Student: How does a nanobody grip a site where greasy side chains and polar backbone lie among charged residues? It has to cover the first, hydrogen-bond to the second and accommodate the third. My target is a DUF6894 family protein from an unclassified Rhizobium.

Target sequence: MSFRESHKRLMPFTFHGTADRQPSFRPLMEDKMLFYFNVRSDESFDADDEGIDLPSLEAARREATKSAREMVAELILYDQRIDGMRFEITDEKGNVLSTVPFRDVIKFD

Starting nanobody: QVQLQESGGGLVQAGGSLRLSCTVSGRESNDEYMGWFRQAAGKGREFVAAMNIEDGTTYHTDSVKGRFTISKDSAKNTMYLQMNSLKPEDTAVYYCAHEDTNTFSIVAEEWDNWGQGTQVTVSS

Here is the predicted structure of the unmutated complex.
Amino acid sequence: MSFRESHKRLMPFTFHGTADRQPSFRPLMEDKMLFYFNVRSDESFDADDEGIDLPSLEAARREATKSAREMVAELILYDQRIDGMRFEITDEKGNVLSTVPFRDVIKFD
Amino acid sequence: QVQLQESGGGLVQAGGSLRLSCTVSGRESNDEYMGWFRQAAGKGREFVAAMNIEDGTTYHTDSVKGRFTISKDSAKNTMYLQMNSLKPEDTAVYYCAHEDTNTFSIVAEEWDNWGQGTQVTVSS
């Protein structure tokens, strides 16, 4: 399961006509940044070549955490190791802005 | 209880070099990230460089890429920032930071422990 497969629930609805109907006040339509959600492990690297526009790095980390939980669940089901898997959240230039280790998205008692 | 101490700051001419040191004491052996941030007058703390202590992976902000090098001496629990080709815009207080989770972020508020800072001034 790739980030793209787990991520397809992250795509928002788009209302193209709505923005044009409020010329006197621009809604606080926040500038979004494009974030890339690469998966790195001890032995491999799976690049996200599409990216997702999100309003902040905090939002990107929340989406990465949600996706990582889904991916960990699948790894557990197929008796696969996590082996240092993590998201590397990057900007358009490939600079790593944050990481989300897969092992950290699991809650233990 | 984790304590960080920076050293090596000072006044330098543009084009010059400095090496900053950060010594860590009073902590356990689960260090995941150490890094450098800087704060120019009137600005917030800005990410400069970081290293994953376990695997040695390094990260640099664009403006220092190719000029600054982060490294460590594991035997001495010391991290270094070698700063070459210094520019006046590098003038700032430089802070050593430590993150005792295995999560990296360029956001200063995500880092747990900080040193006192060392002034770097680059004259034109």

Tutor: Bear in mind that every structure and binding change here is computed, not measured. Residues are numbered sequentially along each chain, without an antibody scheme.

The binder's CDR3 loop lies along a target strand. Its Phe104 packs against target Val96 through Thr99 and pairs backbones with Thr99, while its Ile106 packs and pairs with Leu97. Binder Asn102 rests on Pro101, and Glu110 forms a salt bridge with Arg61 in a target helix. Outside CDR3, binder Tyr59 covers Val96, and Asp62 engages Lys93 and Asn95 in a target loop.

Student: That design is our first reference, then. In CDR3, Ser105 grazes target Leu57, Arg61, Leu97 and Ser98, and Val107 grazes Leu57. Does Ser105→Thr/Val107→Asp make the binder less sticky?

Tutor: No, it is predicted to be stickier, and this mutant becomes the reference. Both new residues touch as lightly as before, while Asn102's packing and Glu110's salt bridge disappear, so the contacts don't explain the gain. Threonine's branching may favor an extended backbone.

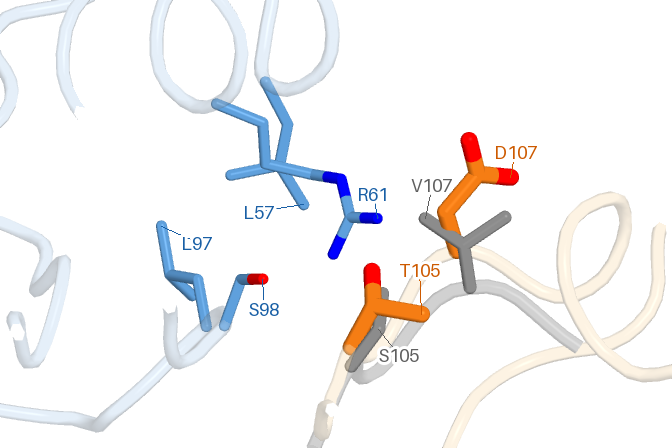
Ser105→Thr/Val107→Asp, with old side chains gray, new ones orange and target Leu57, Arg61, Leu97 and Ser98 blue. Here and below, any dashes link polar atoms that lie close in one sampled model; only those that persist from model to model count as bonds in the text.

Student: Binder Tyr59 covers target Val96, Phe104 lies on the strand, and Thr103 brushes target Arg61, Thr99, Pro101 and Asp104. Is binding impaired by Tyr59→His/Thr103→Phe/Phe104→Trp?

Tutor: Yes, severely in the prediction, which finds no reliable docking arrangement. The larger rings may crowd the strand, but the mutations can't be separated.

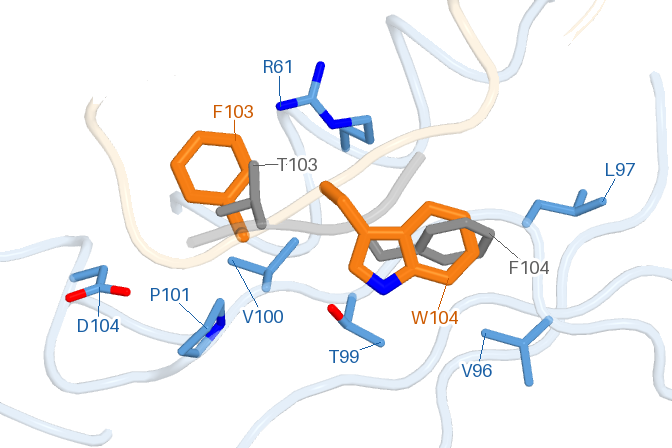
Phe104→Trp and Thr103→Phe near target Arg61, Val96, Leu97, Thr99 and Pro101.

Student: Will the target be held less tightly after Phe104→Trp/Thr105→Arg? That changes the ring on the strand and its neighbor, which skims target Arg61.

Tutor: Yes, far less tightly, by prediction, and the placement is uncertain. Tryptophan may be too bulky, and the new arginine could repel Arg61.

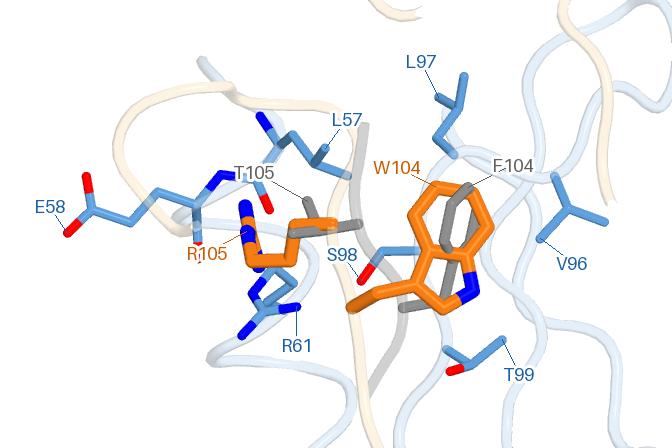
Phe104→Trp/Thr105→Arg overlaid on the reference pose, near target Leu57, Arg61 and Val96 through Thr99.

Student: Binder Tyr59 and Phe104 both touch target Val96. Is Tyr59→Ala/Phe104→Gly an upgrade?

Tutor: No, a steep predicted downgrade, with no dependable pose. Removing both rings probably leaves that hydrophobic surface uncovered.

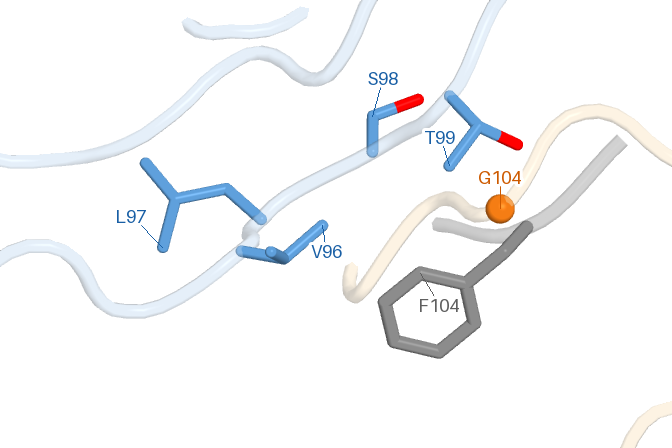
Phe104→Gly overlaid on the reference pose, beside target Val96 through Thr99.

Student: In the reference, binder Asn102 hydrogen-bonds to target Asp104. Does changing it along with the tyrosine on Val96, in Tyr59→Gln/Asn102→Leu, enhance binding?

Tutor: No, it greatly reduces predicted binding. Leu102 makes a backbone hydrogen bond to target Thr99, and binder Thr105 and Ile106 gain packing on Arg61 and Leu57. But the bond to Asp104 is gone and Gln59 hardly reaches Val96, losses that may outweigh the additions.

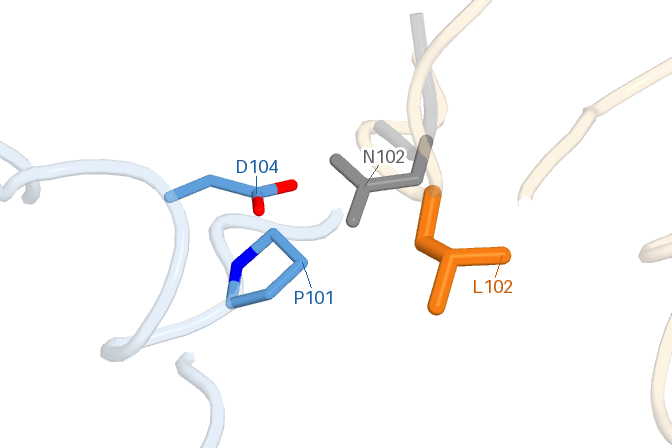
Asn102→Leu beside target Pro101 and Asp104.

Student: Asn102→Glu/Thr103→Gly replaces the same asparagine and the threonine that brushes target Pro101. Is the binder less sticky?

Tutor: No, about equally sticky in the model, so the reference stands. Glu102 packs against target Asp104 but brings like charges together, and Gly103 loses the faint touch on Arg61. Packing and repulsion may roughly cancel.

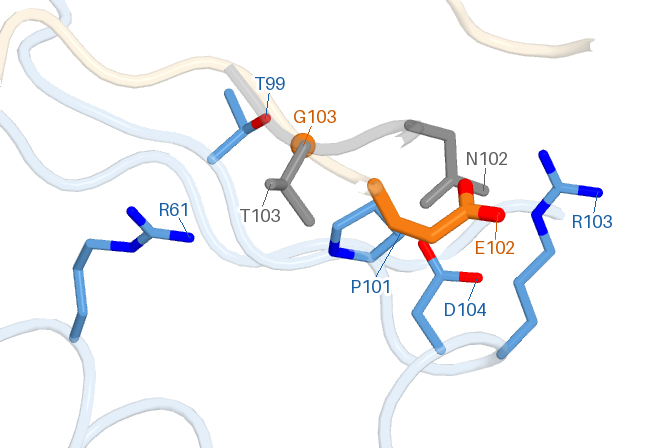
Asn102→Glu/Thr103→Gly near target Arg61, Thr99, Pro101 and Asp104.

Student: Phe104 and Ile106 pair backbones with the target strand. Is binding impaired by Phe104→Val/Ile106→Leu?

Tutor: Yes, heavily, the model says, and it cannot place the binder with confidence. Both stay hydrophobic, so shape probably matters: valine is much smaller than phenylalanine, and leucine branches farther from the backbone than isoleucine.

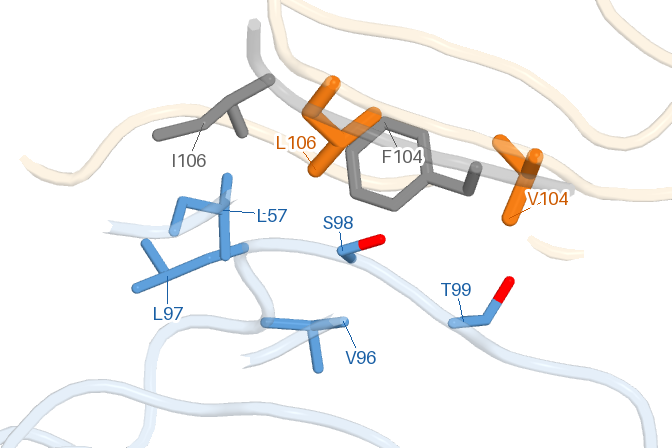
Phe104→Val/Ile106→Leu overlaid on the reference pose, near target Leu57 and Val96 through Thr99.

Student: Ile106 packs on target Leu97, Asp107 grazes Leu57, and Glu110 now has no steady partner. Will the target be bound less tightly after Ile106→Glu/Asp107→His/Glu110→Gly?

Tutor: Yes, predicted binding is much looser, with no clear pose. A likely cost is pressing a carboxylate against leucine, which cannot replace the water it sheds.

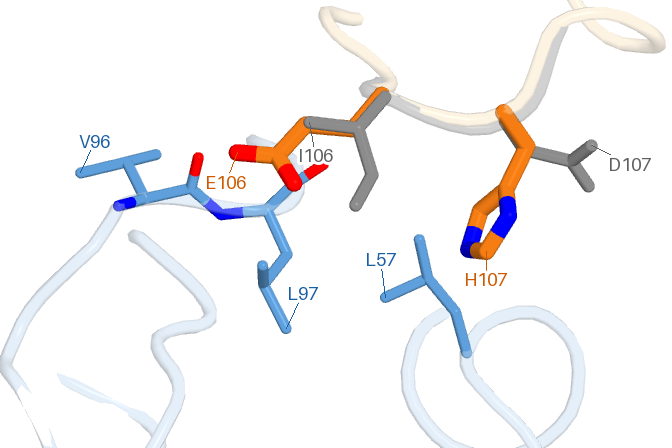
Ile106→Glu and Asp107→His overlaid on the reference pose, near target Leu57, Val96 and Leu97.

Student: Is Asn102→Thr/Ile106→Tyr an upgrade? The old residues meet target Asp104 and Leu97, respectively.

Tutor: No, a large computed downgrade that leaves the docking unresolved. Tyrosine may be too big to sit by Leu97 while the backbones pair, though threonine could contribute.

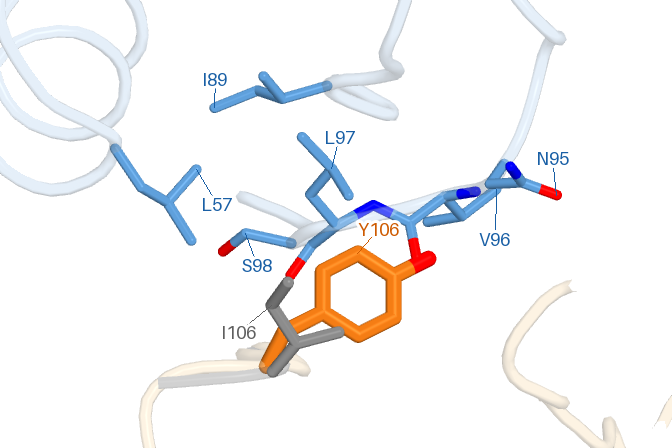
Ile106→Tyr overlaid on the reference pose, near target Leu57, Ile89, Val96 and Leu97.

Student: Thr103 touches the target only lightly, and Glu110 makes no lasting contact. Does Thr103→Pro/Glu110→Asn enhance binding?

Tutor: No, predicted binding drops sharply, and no pose is trustworthy. Proline restricts the backbone and could distort the loop just before Phe104.

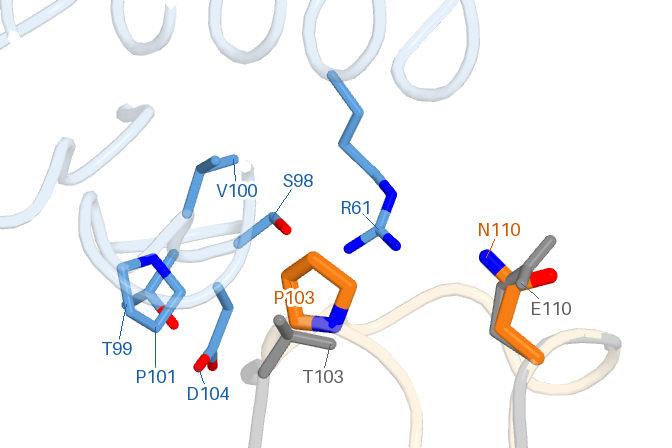
Thr103→Pro/Glu110→Asn overlaid on the reference pose, near target Arg61, Thr99, Pro101 and Asp104.

Student: Asn102→Gly/Thr103→Gly removes the side chain bonded to target Asp104 and the one brushing Pro101. Is the binder less sticky?

Tutor: No, it is modelled as stickier, and both glycines enter the reference. They only skim the target around Pro101 and Asp104, so their flexibility may let the loop settle better. The earlier Glu102 mutant also had Gly103, so glycine seems to suit position 102 better than glutamate does.

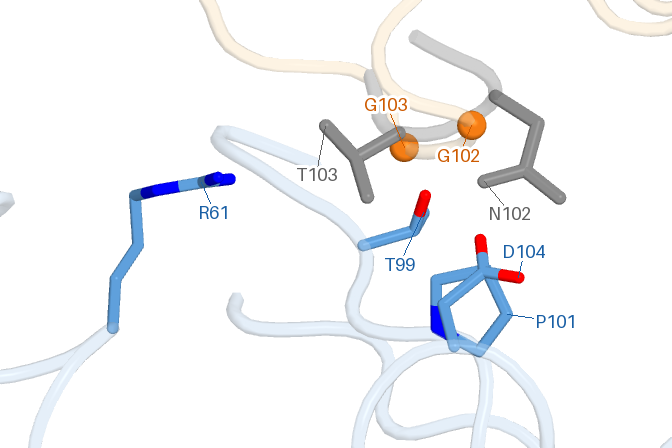
Asn102→Gly/Thr103→Gly near target Arg61, Thr99, Pro101 and Asp104.

Student: With Gly103 skimming target Pro101 and Ile106 on Leu97, is binding impaired by Gly103→Val/Ile106→Val?

Tutor: Yes, it is predicted to be impaired, though not drastically. Val103 packs on Pro101, and Val106 keeps both packing and backbone pairing with Leu97. The contacts show no obvious loss, but a stiffer loop or the missing methyl group might be responsible.

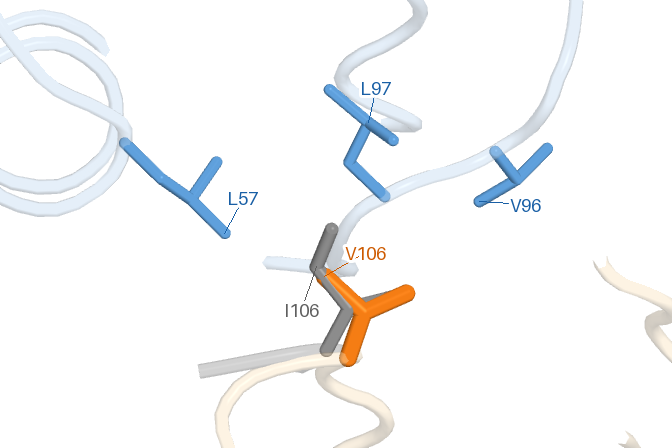
Ile106→Val beside target Leu57, Val96 and Leu97.

Student: Gly102 sits lightly by target Pro101 and Asp104. Phe104 still covers the strand, and its backbone now also bonds to target Arg61. Will the target be held less tightly after Gly102→Tyr/Phe104→Asn?

Tutor: Yes, far less tightly in the computation, without a convincing pose. Small, polar asparagine is probably a poor substitute for the ring, and tyrosine may crowd the loop.

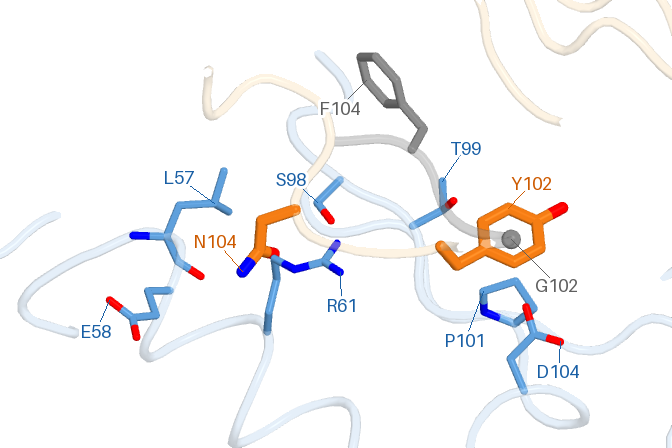
Gly102→Tyr/Phe104→Asn overlaid on the reference pose, near target Arg61, Thr99, Pro101 and Asp104.

Student: Is Phe104→Thr/Ile106→Gly, at the positions paired with target Thr99 and Leu97, an upgrade?

Tutor: No, a major predicted downgrade, with the binder's position in doubt. The backbone groups remain available, which suggests they need side-chain packing to hold them in place.

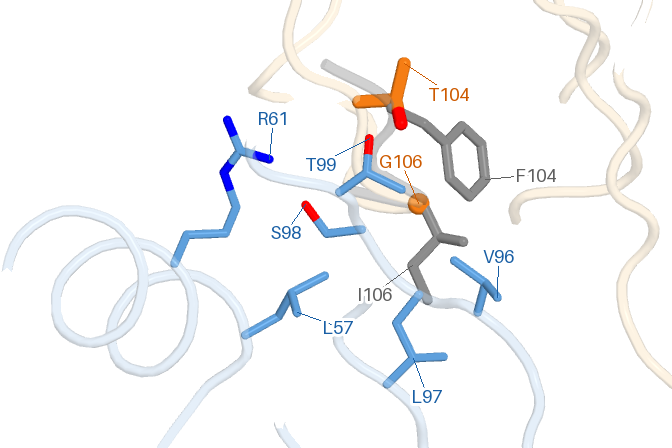
Phe104→Thr/Ile106→Gly overlaid on the reference pose, near target Leu57 and Val96 through Thr99.

Student: Tyr59 covers target Val96, Thr101 has no steady contact, and Asp107 grazes target Leu57. Does Tyr59→Ala/Thr101→Ser/Asp107→Leu enhance binding?

Tutor: No, it strongly reduces modelled binding. Leu107 packs on target Leu57 and Glu58, and Ser101 brushes target Asp104. However, Ala59 loses Val96, and binder Glu109 comes close to the like-charged Glu58. The missing ring is a plausible cause.

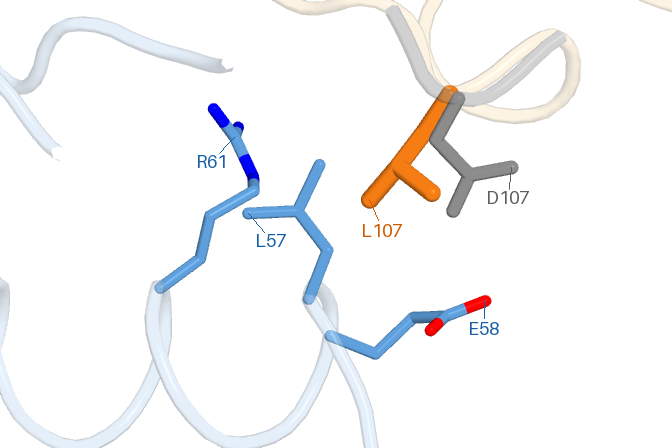
Asp107→Leu beside target Leu57, Glu58 and Arg61.

Student: Does Tyr59→Ile/Phe104→Tyr, changing both rings that touch target Val96, make the binder less sticky?

Tutor: Yes, much less by prediction, and the pose is unreliable. Isoleucine lacks a flat face, and the added hydroxyl at 104 may fit poorly. Either could account for it.

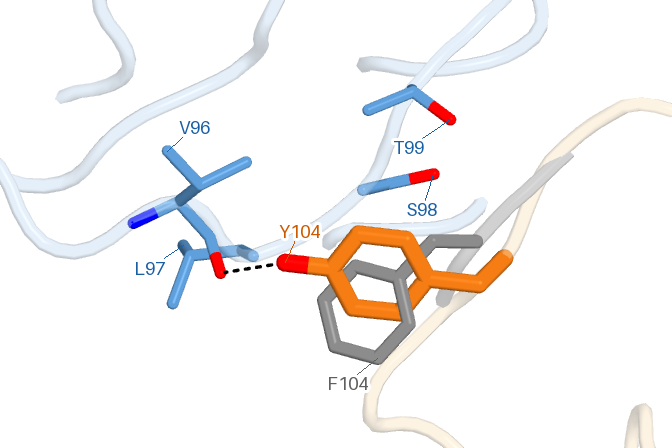
Phe104→Tyr beside target Val96 through Thr99.

Student: Is binding impaired by Tyr59→Ile/Phe104→Leu/Thr105→Ser? That replaces the same rings and the threonine skimming target Ser98.

Tutor: Yes, badly in the prediction, with no settled docking. Serine was there at the start, so suspicion falls on the lost rings, whose shape aliphatic side chains may not reproduce.

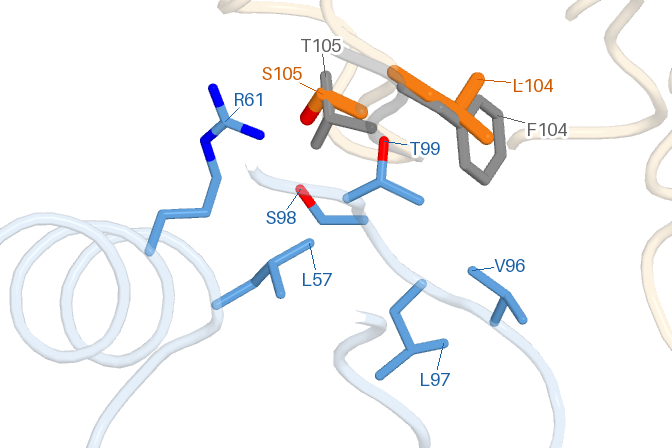
Phe104→Leu and Thr105→Ser overlaid on the reference pose, near target Leu57, Arg61 and Val96 through Thr99.

Student: Glu28 in CDR1 and Ile53 in CDR2 have no steady target contact, and Asp107 grazes Leu57. Will the target be bound less tightly after Glu28→Ala/Ile53→Trp/Asp107→Ile?

Tutor: No, more tightly, by prediction, and this becomes the reference. Ile107 packs on target Leu57 and Glu58, and binder Thr105 takes over packing and hydrogen bonding at Ser98 from Phe104. Ala28 and Trp53 make no steady contact, so Ile107 is the likeliest contributor, though it isn't isolated. Leu107 made similar contacts in a much poorer mutant, but that one lacked Tyr59.

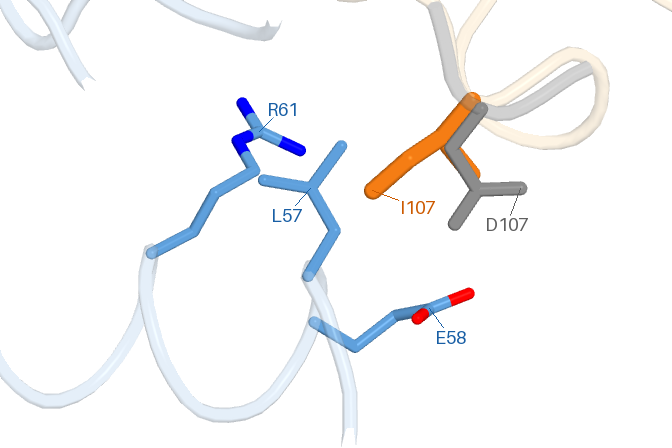
Asp107→Ile beside target Leu57, Glu58 and Arg61.

Student: Which design is best overall?

Tutor: That last one, carrying Glu28→Ala/Ile53→Trp/Asn102→Gly/Thr103→Gly/Ser105→Thr/Val107→Ile. It is predicted to bind far better than the start, with a confidently modelled interface.

Final nanobody: QVQLQESGGGLVQAGGSLRLSCTVSGRASNDEYMGWFRQAAGKGREFVAAMNWEDGTTYHTDSVKGRFTISKDSAKNTMYLQMNSLKPEDTAVYYCAHEDTGGFTIIAEEWDNWGQGTQVTVSS

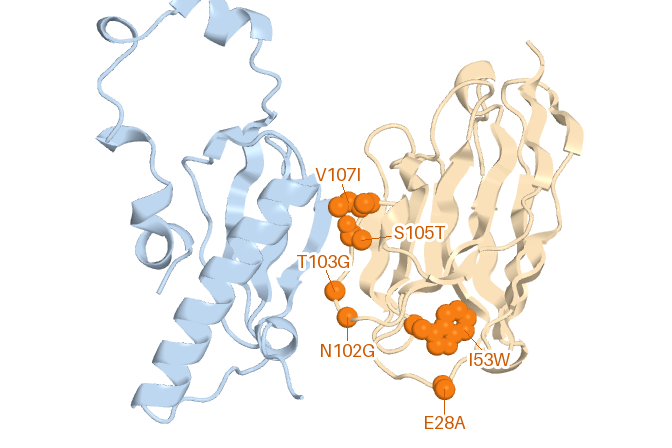
The whole final complex, with the target pale blue, the binder pale orange and side chains that differ from the start as orange spheres.

Student: So what does this target want from a binder?

Tutor: The predictions favor a CDR3 that pairs backbones with target Leu97 and Thr99, supported by well-fitted hydrophobic side chains. That means phenylalanine at 104 over Val96 and Leu97, isoleucine at 106 against Leu57 and Leu97, and tyrosine at 59 on Val96. Every mutant that changed one of these scored lower, although always alongside other mutations.

They also favor glycines at 102 and 103, threonine at 105 bonding to Ser98, and isoleucine at 107 against the target helix. Around the edge, binder Asp62 and Glu110 form salt bridges with Lys93 and Arg61, and binder Lys65 hydrogen-bonds to Asn95, while Glu109 remains close to the like-charged Glu58.

They argue against losing either aromatic ring, resizing the side chains at 104 or 106, putting a charge against target Leu97, and placing proline or bulky residues in the loop just before Phe104.